User: The target is a carboxymuconolactone decarboxylase family protein from Gammaproteobacteria.

Target sequence: MSAEITPTIAPIPPQAWTEEILDALGAFPSSLNFVYSKWQENSDDHRGRAILGFLAHYPELAKAFLTLNKHVAIDTLLSTRDKELIILRTTWLRRADNEFAQHIILGKRAGLVSEDIERVTQGPEAPGWQHNDAALVQAVDDIVEKDRVCPSTMAALAESYSNKEIMDMIFLVGNYSVLGSAVNSFDIPLDPGLEAHDPQISEFLNHWRHQRH

Starting minibinder sequence: SNEQERLFAKIAFKYLMLEAEEYGVTFGEKRKEMEAKLDAENYDPEKALAFFNEINDEFEEAIRK

Computed backbone of the complex, before any changes:
Amino acid sequence: MSAEITPTIAPIPPQAWTEEILDALGAFPSSLNFVYSKWQENSDDHRGRAILGFLAHYPELAKAFLTLNKHVAIDTLLSTRDKELIILRTTWLRRADNEFAQHIILGKRAGLVSEDIERVTQGPEAPGWQHNDAALVQAVDDIVEKDRVCPSTMAALAESYSNKEIMDMIFLVGNYSVLGSAVNSFDIPLDPGLEAHDPQISEFLNHWRHQRH
Amino acid sequence: SNEQERLFAKIAFKYLMLEAEEYGVTFGEKRKEMEAKLDAENYDPEKALAFFNEINDEFEEAIRK
């Protein structure tokens, strides 16, 4: 059966990005630079094209969204490792599969190990969380399930994180939740070839995501 | 086309330079050399990308956390 879902809006490919589109996408420079490099060298690595090509349909919104996205993803007060952990749990719960798969790569680059990726799929109660990991994961679950960081979780986070860092956590969850909702609502396809980058991406795409609660 | 590739490269470089300014990182003669490559009548996309990547790698090294 499984007929391919035709997206309601097809992502605009890089060869069709106008100056207006490019200026909007430039609100997140390293994201644009990555696509430039891979596109120019005719790389099979198409990461980012589906998302940016989707946003390219609405440059004003893309600019606003990517400005916030750059802050929460790059300029944040959170460590890169903590940020990636939060993104992974958020995109898991929100079924933002393109982002979850890509952030396996970025999360491992930031110091997460294979066991951490597995624990993300299980939740804050999984055995073996280290540092503040369980509290970070719990905060994501609280927001997704209860629309707030619950008071006990706030108390746990406050032992190690400033109010600004907790604000960064909340806005990071929101940013990736909104993106996931948008791409899922329009059935935007996964970037091709993600499996080549890590065997856990293959496990996720072929098995884990189909077994979610 | 070379015109689309040049446009993309010009905009990507523009925003790389704006980001570098936010971090207080400058490239001096390398910036001028990149601008010259982007404006060249005989624009060479492969050489432009190579030099862009050199500058980008230098930027990322300068701001490594």
């Amino acid at each position: 059966m499984s007929a391919e879902i035709t997206p309601t809006i097809a992502p605009i490919p890089p060869q069709a990005w106008t100056e207006e589109i490019l200026d909007a996408l430039g609100a997140f420079p390293s994201s644009l630079n990555f696509v430039y490099s891979k596109w120019q060298e005719n790389s099979d690595d198409h990461r980012g094209r589906a998302i940016l090509g989707f946003l390219a349909h609405y440059p004003e919104l893309a600019k606003a969204f990517l400005t916030l996205n750059k802050h929460v993803a790059i300029d944040t007060l959170l460590s890169t490792r903590d940020k990636e952990l939060i993104i992974l749990r958020t995109t898991w719960l929100r079924r933002a599969d393109n982002e979850f798969a890509q952030h396996i790569i970025l999360g491992k680059r930031a110091g997460l190990v294979s066991e951490d990726i597995e624990r993300v799929t299980q939740g804050p109660e999984a055995p073996g969380w280290q540092h503040n990991d369980a509290a970070l994961v719990q905060a994501v679950d609280d927001i997704v399930e209860k629309d707030r960081v619950c008071p006990s979780t706030m108390a746990a986070l406050a032992e190690s994180y400033s109010n600004k860092e907790i604000m960064d956590m909340i806005f990071l969850v929101g940013n990736y939740s909104v993106l996931g909702s948008a791409v899922n609502s329009f059935d935007i396809p996964l970037d091709p070839g993600l499996e080549a980058h890590d065997p856990q991406i293959s496990e996720f795409l072929n098995h884990w995501r189909h077994q979610r609660h | 086309s070379n015109e689309q590739e040049r446009l993309f490269a010009k905009i990507a470089f523009k925003y790389l330079m704006l980001e570098a300014e936010e971090y207080g990182v400058t490239f001096g003669e390398k910036r001028k050399e990149m601008e010259a490559k982007l404006d060249a009548e005989n624009y060479d996309p492969e050489k432009a990308l190579a030099f862009f990547n050199e500058i980008n790698d230098e930027f990322e090294e300068a701001i490594r956390k």

Model: All structures and binding effects discussed here are computational predictions, not laboratory measurements.

User: Would F8W+E19I make the binder better?

Model: Probably not; it looks far worse, and the model cannot place it reliably. In the starting design, binder F8 sits among target W17, L22, L32, V35, Y36 and W39, while binder E19 forms a salt bridge with target K70. Tryptophan may crowd that hydrophobic pocket, and isoleucine cannot pair with lysine, but their effects cannot be separated.

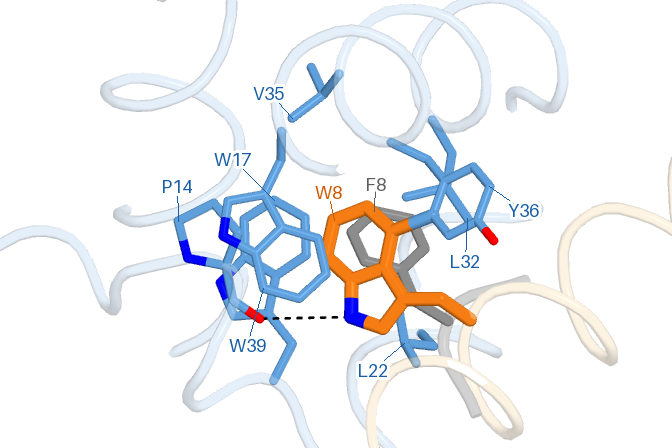
F8W is shown near target W17, L22, Y36 and W39, with the old side chain gray, the new one orange and target residues blue. These views use one predicted model apiece and draw its polar contacts as dashes; the description keeps to bonds found in a majority of the models.

User: Does the L7D+F8Y variant show enhanced predicted affinity over the starting design?

Model: No, predicted affinity is greatly diminished, with no dependable binding arrangement. Binder L7 lies against target E19 and L22, so aspartate would put a negative charge beside another. Tyrosine adds a hydroxyl to the binder's pocket-filling F8 ring, which could be costly to bury.

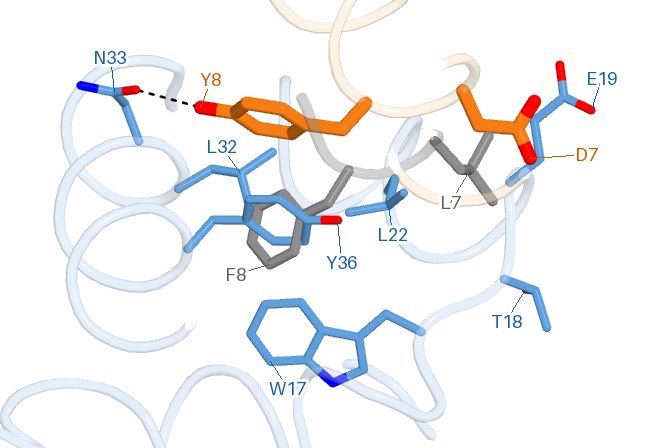
F8Y and L7D are shown with target W17, E19, L22 and Y36.

User: Does Y15T+N53Y favour binding or disfavour it?

Model: It strongly disfavours it in the prediction, leaving the binder's placement uncertain. Binder Y15 hydrogen-bonds to the side chain and backbone of target D23 and rests against G26 and P29. Threonine is probably too short to do both jobs. Binder N53 only grazes target S37, though a bulky replacement could also contribute.

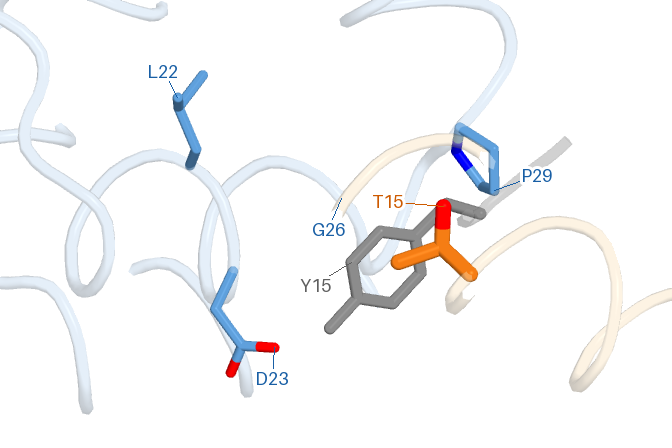
Y15T is shown with target D23, G26 and P29.

User: Verdict on K32E+K37V?

Model: Predicted to be beneficial. Both positions lie in the binder's second helix and make no lasting target contact before or after, so contacts do not explain the gain. This variant becomes the best design so far, and both substitutions carry forward.

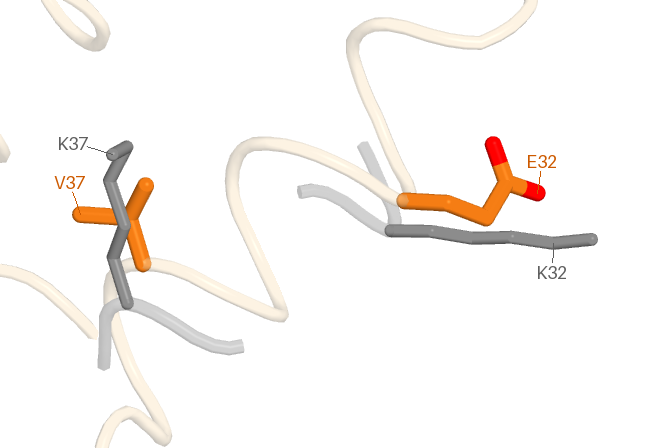
K32E and K37V are shown, with no target residue near enough to draw.

User: Is the I11N+E19D+A48R variant expected to be a stronger or weaker binder than the best design so far?

Model: Much weaker, the model suggests, and it finds no trustworthy fit. Binder I11 touches target E19 and L22, and asparagine would make that hydrophobic contact polar. E19D shortens the binder's acid facing target K70, while A48R adds bulk at the edge of target Y36. Any of these could be responsible.

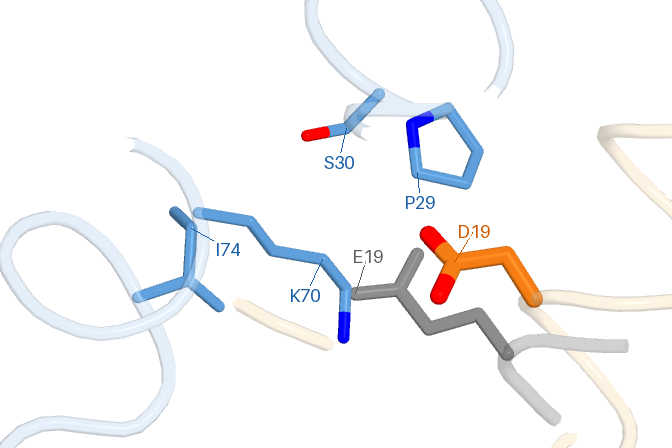
E19D is shown with target P29, K70 and I74.

User: I'm planning to introduce E19D+E33K+N53K. What happens to binding?

Model: Predicted binding increases greatly. On the binder's third helix, K53 replaces a glancing contact with target S37 by a salt bridge to target E41, a plausible source of the gain. Binder D19 keeps the contacts with target P29 and K70, despite lying near the like-charged D75. Binder position 33 stays off the interface. No substitution is isolated, but E19D is evidently tolerable here. All three carry forward in the new best design so far.

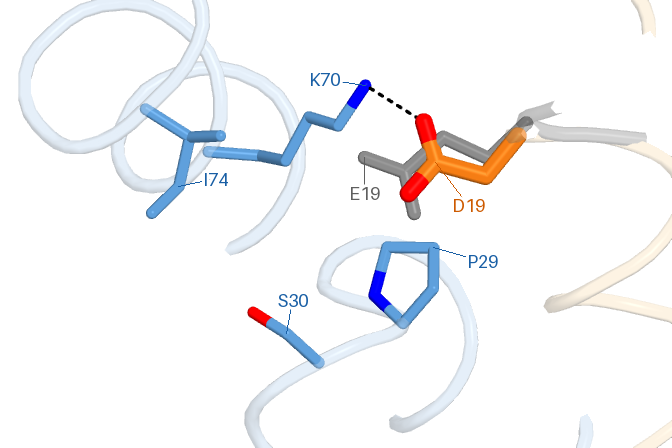
E19D is shown beside target P29, S30 and K70.

User: Would Q4N+E5R+A12K make the binder better?

Model: Probably not; it looks much worse, with no clear bound position. Binder Q4 hydrogen-bonds to the backbone of target P14 and W17, which the shorter asparagine may not reach. Binder E5 lies along target W39 and hydrogen-bonds to Q40, and arginine reverses its charge. Binder A12 sits against target Y36, where lysine may lack room.

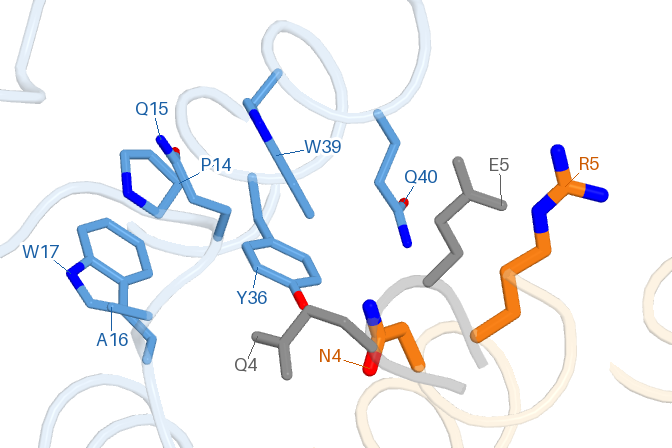
Q4N and E5R are shown with target P14, W17, W39 and Q40.

User: Does the K14Y+Y15S+L16N variant show enhanced predicted affinity over the best design so far?

Model: No, computed affinity is sharply diminished. Binder Y14 loses the lysine's salt bridge to target D23. Binder S15 still touches target G26 and P29 but loses the tyrosine's hydrogen bonds to D23. Binder N16 gains a hydrogen bond to target N33, while some packing against target Y36, W39 and Q40 disappears elsewhere. Letting go of D23 is a likely reason for the drop.

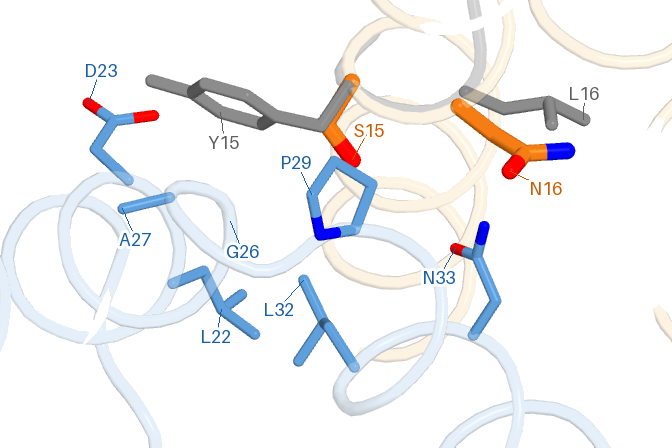
Y15S and L16N are shown with target D23, G26, P29 and N33.

User: Does E5D+F8I favour binding or disfavour it?

Model: The model says it disfavours it. Binder D5 keeps target W39 but no longer reaches Q40. Binder I8 retains target L22, Y36 and W39 and picks up P14, but loses W17, L32 and V35. Binder A12 also shifts from target Y36 to L32. Isoleucine apparently fills the pocket less completely than phenylalanine, though the shortened acid may share the blame.

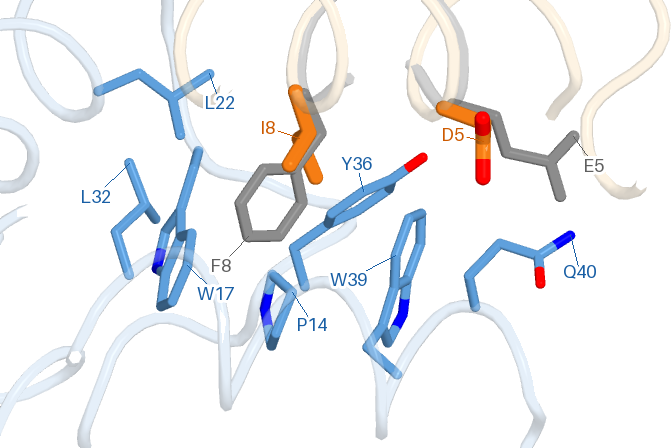
F8I and E5D are shown with target W17, L22, Y36, W39 and Q40.

User: Verdict on E5H+A9Q+Y15K?

Model: Highly detrimental in the prediction, with no reliable docking. Binder E5 loses the acid that bonds to target Q40, and glutamine enlarges binder A9 right against target Y36. Lysine at binder position 15 could in principle pair with target D23, but it lacks the flat ring that covers G26 and P29.

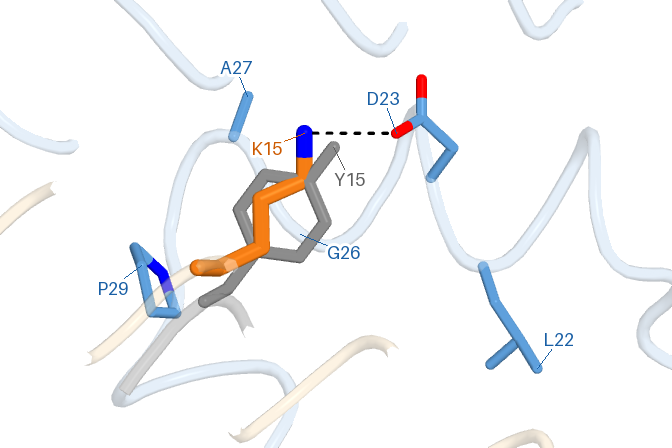
Y15K is shown with target D23, G26 and P29.

User: Is the Q4I+F8I+A12W variant expected to be a stronger or weaker binder than the best design so far?

Model: Far weaker, by prediction, and its placement is unresolved. Isoleucine cannot make binder Q4's side-chain hydrogen bonds to the target backbone, and tryptophan may collide with target Y36 where binder A12 fits. F8I still docks in the E5D+F8I variant, so its companions here probably add to the damage.

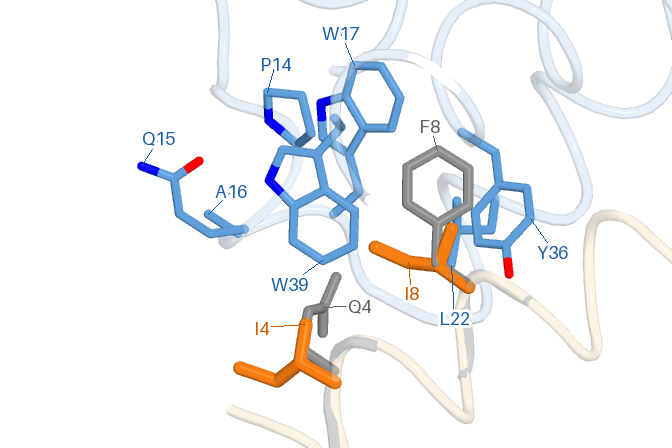
F8I and Q4I are shown near target P14, W17 and W39, with the variant laid onto the earlier design's pose.

User: I'm planning to introduce E5L+D19L+Y43F. What happens to binding?

Model: Modelled binding decreases steeply. Binder L5 still lies against target W39 and Q40 but loses the hydrogen bond to Q40. Binder L19 keeps target P29 but loses the K70 salt bridge. In a binder loop, F43 gives up the tyrosine's faint contact with target Y36, while the P45 backbone gains a hydrogen bond to target Q40. Removing these polar side-chain groups together may cost more than that bond returns.

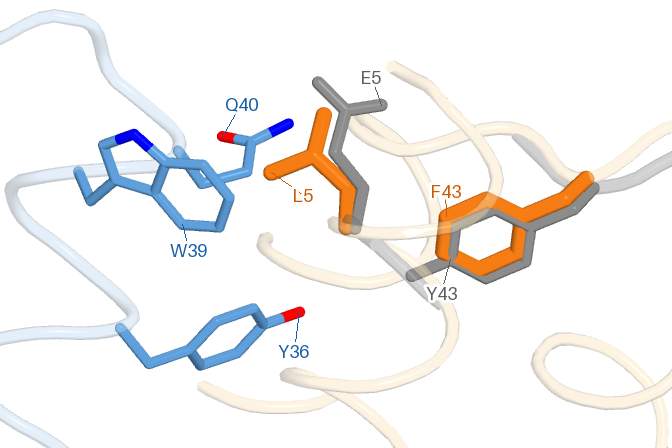
E5L and Y43F are shown with target Y36, W39 and Q40.

User: Would D19L+Y23K+N56D make the binder better?

Model: Probably not; it looks unchanged. Binder L19 again loses the salt bridge to target K70, but also removes a negative charge near target D75. Binder K23 turns the tyrosine's hydrogen bond with D75 into a salt bridge, which may compensate. Binder position 56 only brushes target N33 either way. The K70 pairing at binder position 19 thus seems dispensable in this setting, and the best design so far stays.

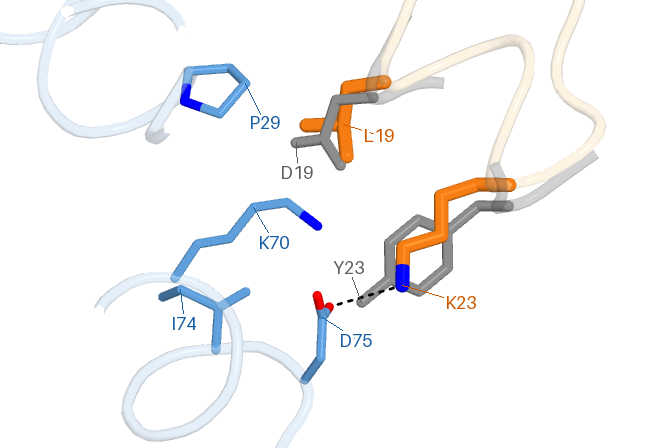
D19L and Y23K are shown with target P29, K70 and D75.

User: Does the E35Q+K65R variant show enhanced predicted affinity over the best design so far?

Model: No, predicted affinity is comparable. Binder position 35, in the second helix, and position 65, at the chain's end, make no persistent target contact with either side chain. Neither substitution is kept.

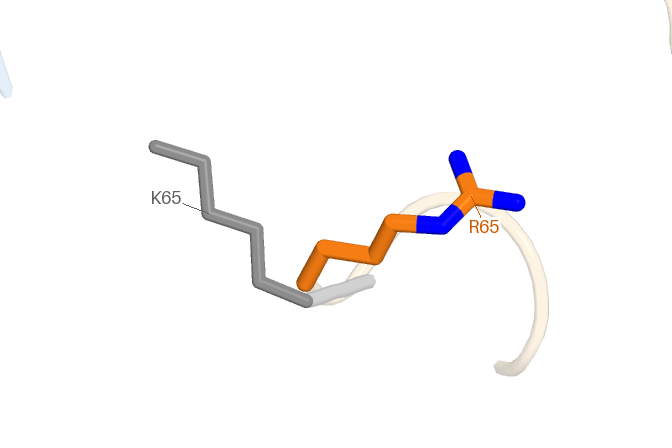
K65R is shown, with no target residue close enough to draw.

User: Does A12L+Y15V favour binding or disfavour it?

Model: It is predicted to disfavour it heavily, with no convincing bound arrangement. Leucine may be too large for binder A12's place against target Y36. Valine offers neither the reach of binder Y15 nor its hydroxyl for target D23. Extra aliphatic surface does not seem to make up for lost fit.

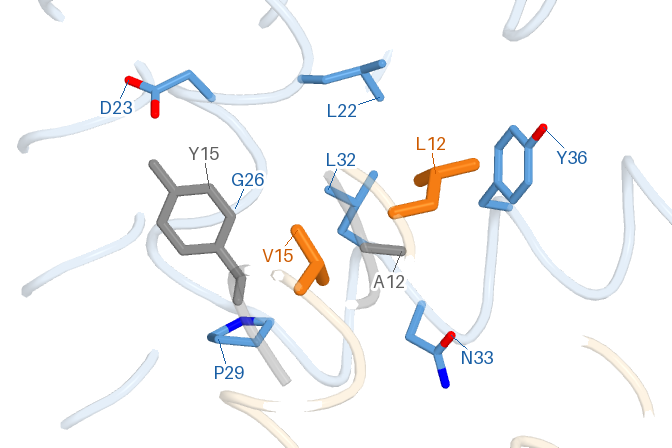
Y15V and A12L are shown with target D23, P29, L32 and Y36.

User: Verdict on A12S+K14R+F52V?

Model: Very detrimental, according to the model, which cannot settle on a placement. Binder F52 covers target N33 and Y36, and valine would probably leave a gap. Serine makes binder A12's contact with that same Y36 more polar. Arginine preserves binder K14's charge for target D23, but even this mild substitution cannot be cleared here.

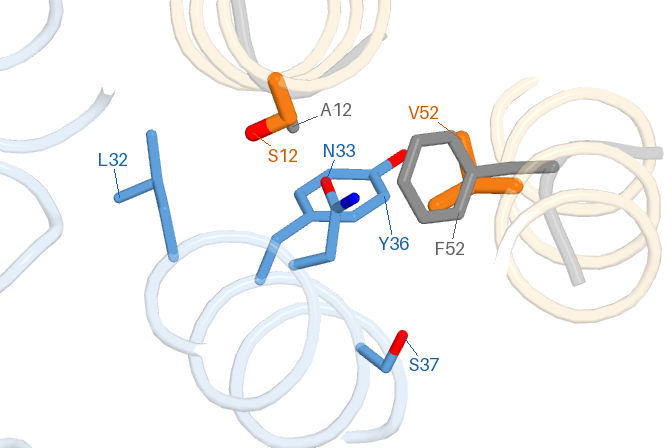
F52V and A12S are shown with target L32, N33 and Y36.

User: Is the E5R+L16Y variant expected to be a stronger or weaker binder than the best design so far?

Model: Weaker, in the prediction. Binder R5 still touches target W39 and hydrogen-bonds to Q40, though it packs less against Q40. Binder Y16 rests on target N33, which leucine only skims. Elsewhere, binder I11 and A12 gain contacts with target E19 and L32, respectively, but binder Y15 loses its bond to the target D23 backbone and binder E22 its salt bridge to target K70. The helix may shift at the expense of those polar anchors.

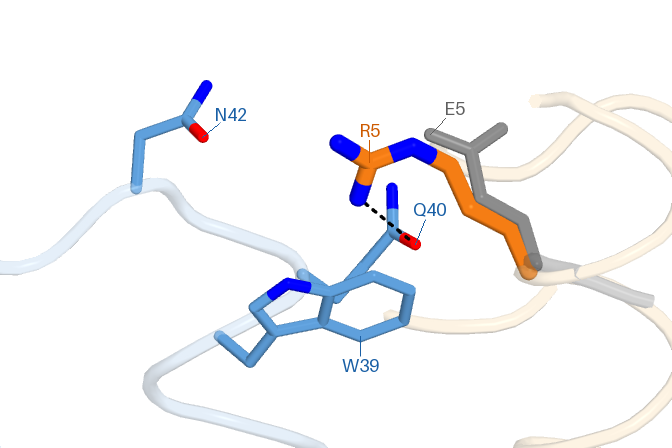
E5R is shown with target W39, Q40 and N42.

User: I'm planning to introduce F8H+I11L+K14R. What happens to binding?

Model: Expected binding decreases markedly, and no credible fit emerges. Histidine puts a smaller, polar ring into the hydrophobic pocket held by binder F8. Leucine reshapes binder I11's contact with target L22 and D23, and arginine alters binder K14's pairing with D23. F8H is the most drastic chemically, although K14R appears only in variants that score poorly.

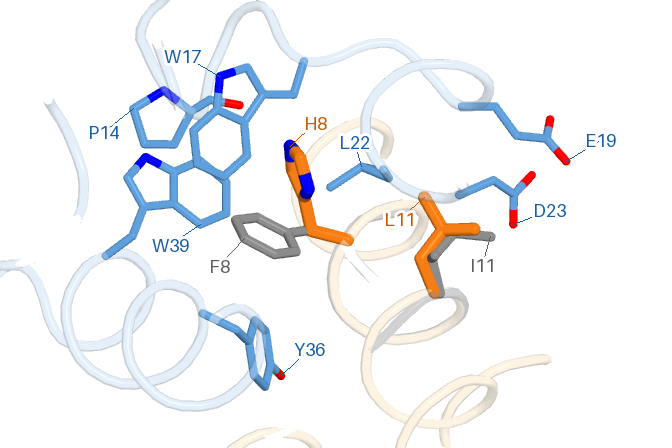
F8H and I11L are shown near target W17, L22, D23 and W39, with the variant laid onto the earlier design's pose.

User: Which design is best overall?

Model: The one carrying E19D+K32E+E33K+K37V+N53K. It is predicted to bind far better than the start, with a confidently modelled interface.

Its sequence is: SNEQERLFAKIAFKYLMLDAEEYGVTFGEKREKMEAVLDAENYDPEKALAFFKEINDEFEEAIRK

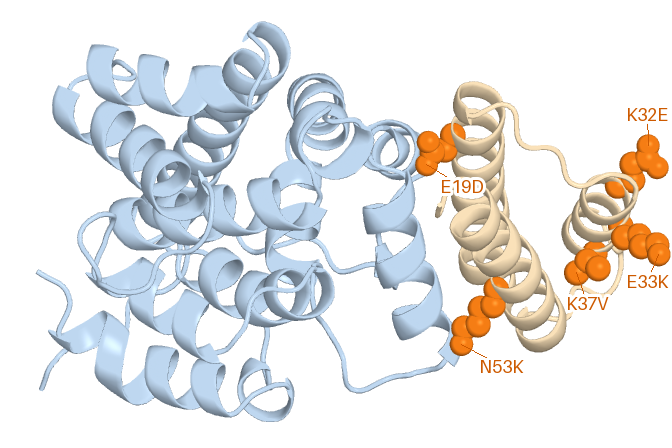
The whole final complex is shown with the target pale blue, the binder pale orange and side chains that differ from the start as orange spheres.

User: What does this target want from a binder?

Model: The predictions favour a first helix anchored by F8 in the pocket of target W17, L22, L32, V35, Y36 and W39, with hydrophobic L7 and I11 against target L22. Small binder residues A9 and A12 suit target Y36, which binder L49 and F52 also cover from the third helix.

Around that core, they favour polar side chains with the right reach. Binder Q4 bonds to the target backbone, binder E5 to target Q40, and binder K14 and Y15 to target D23. Binder D19 and E22 face target K70, binder Y23 bonds to target D75, and binder K53 pairs with target E41. Binder positions 19 and 23 look adaptable, since leucine and lysine are tolerated there together.

The predictions argue against replacing binder F8 or Y15, enlarging A9 or A12, making L7 or I11 polar, or shrinking F52. Every variant changes several residues at once, so these preferences are inferences from combinations.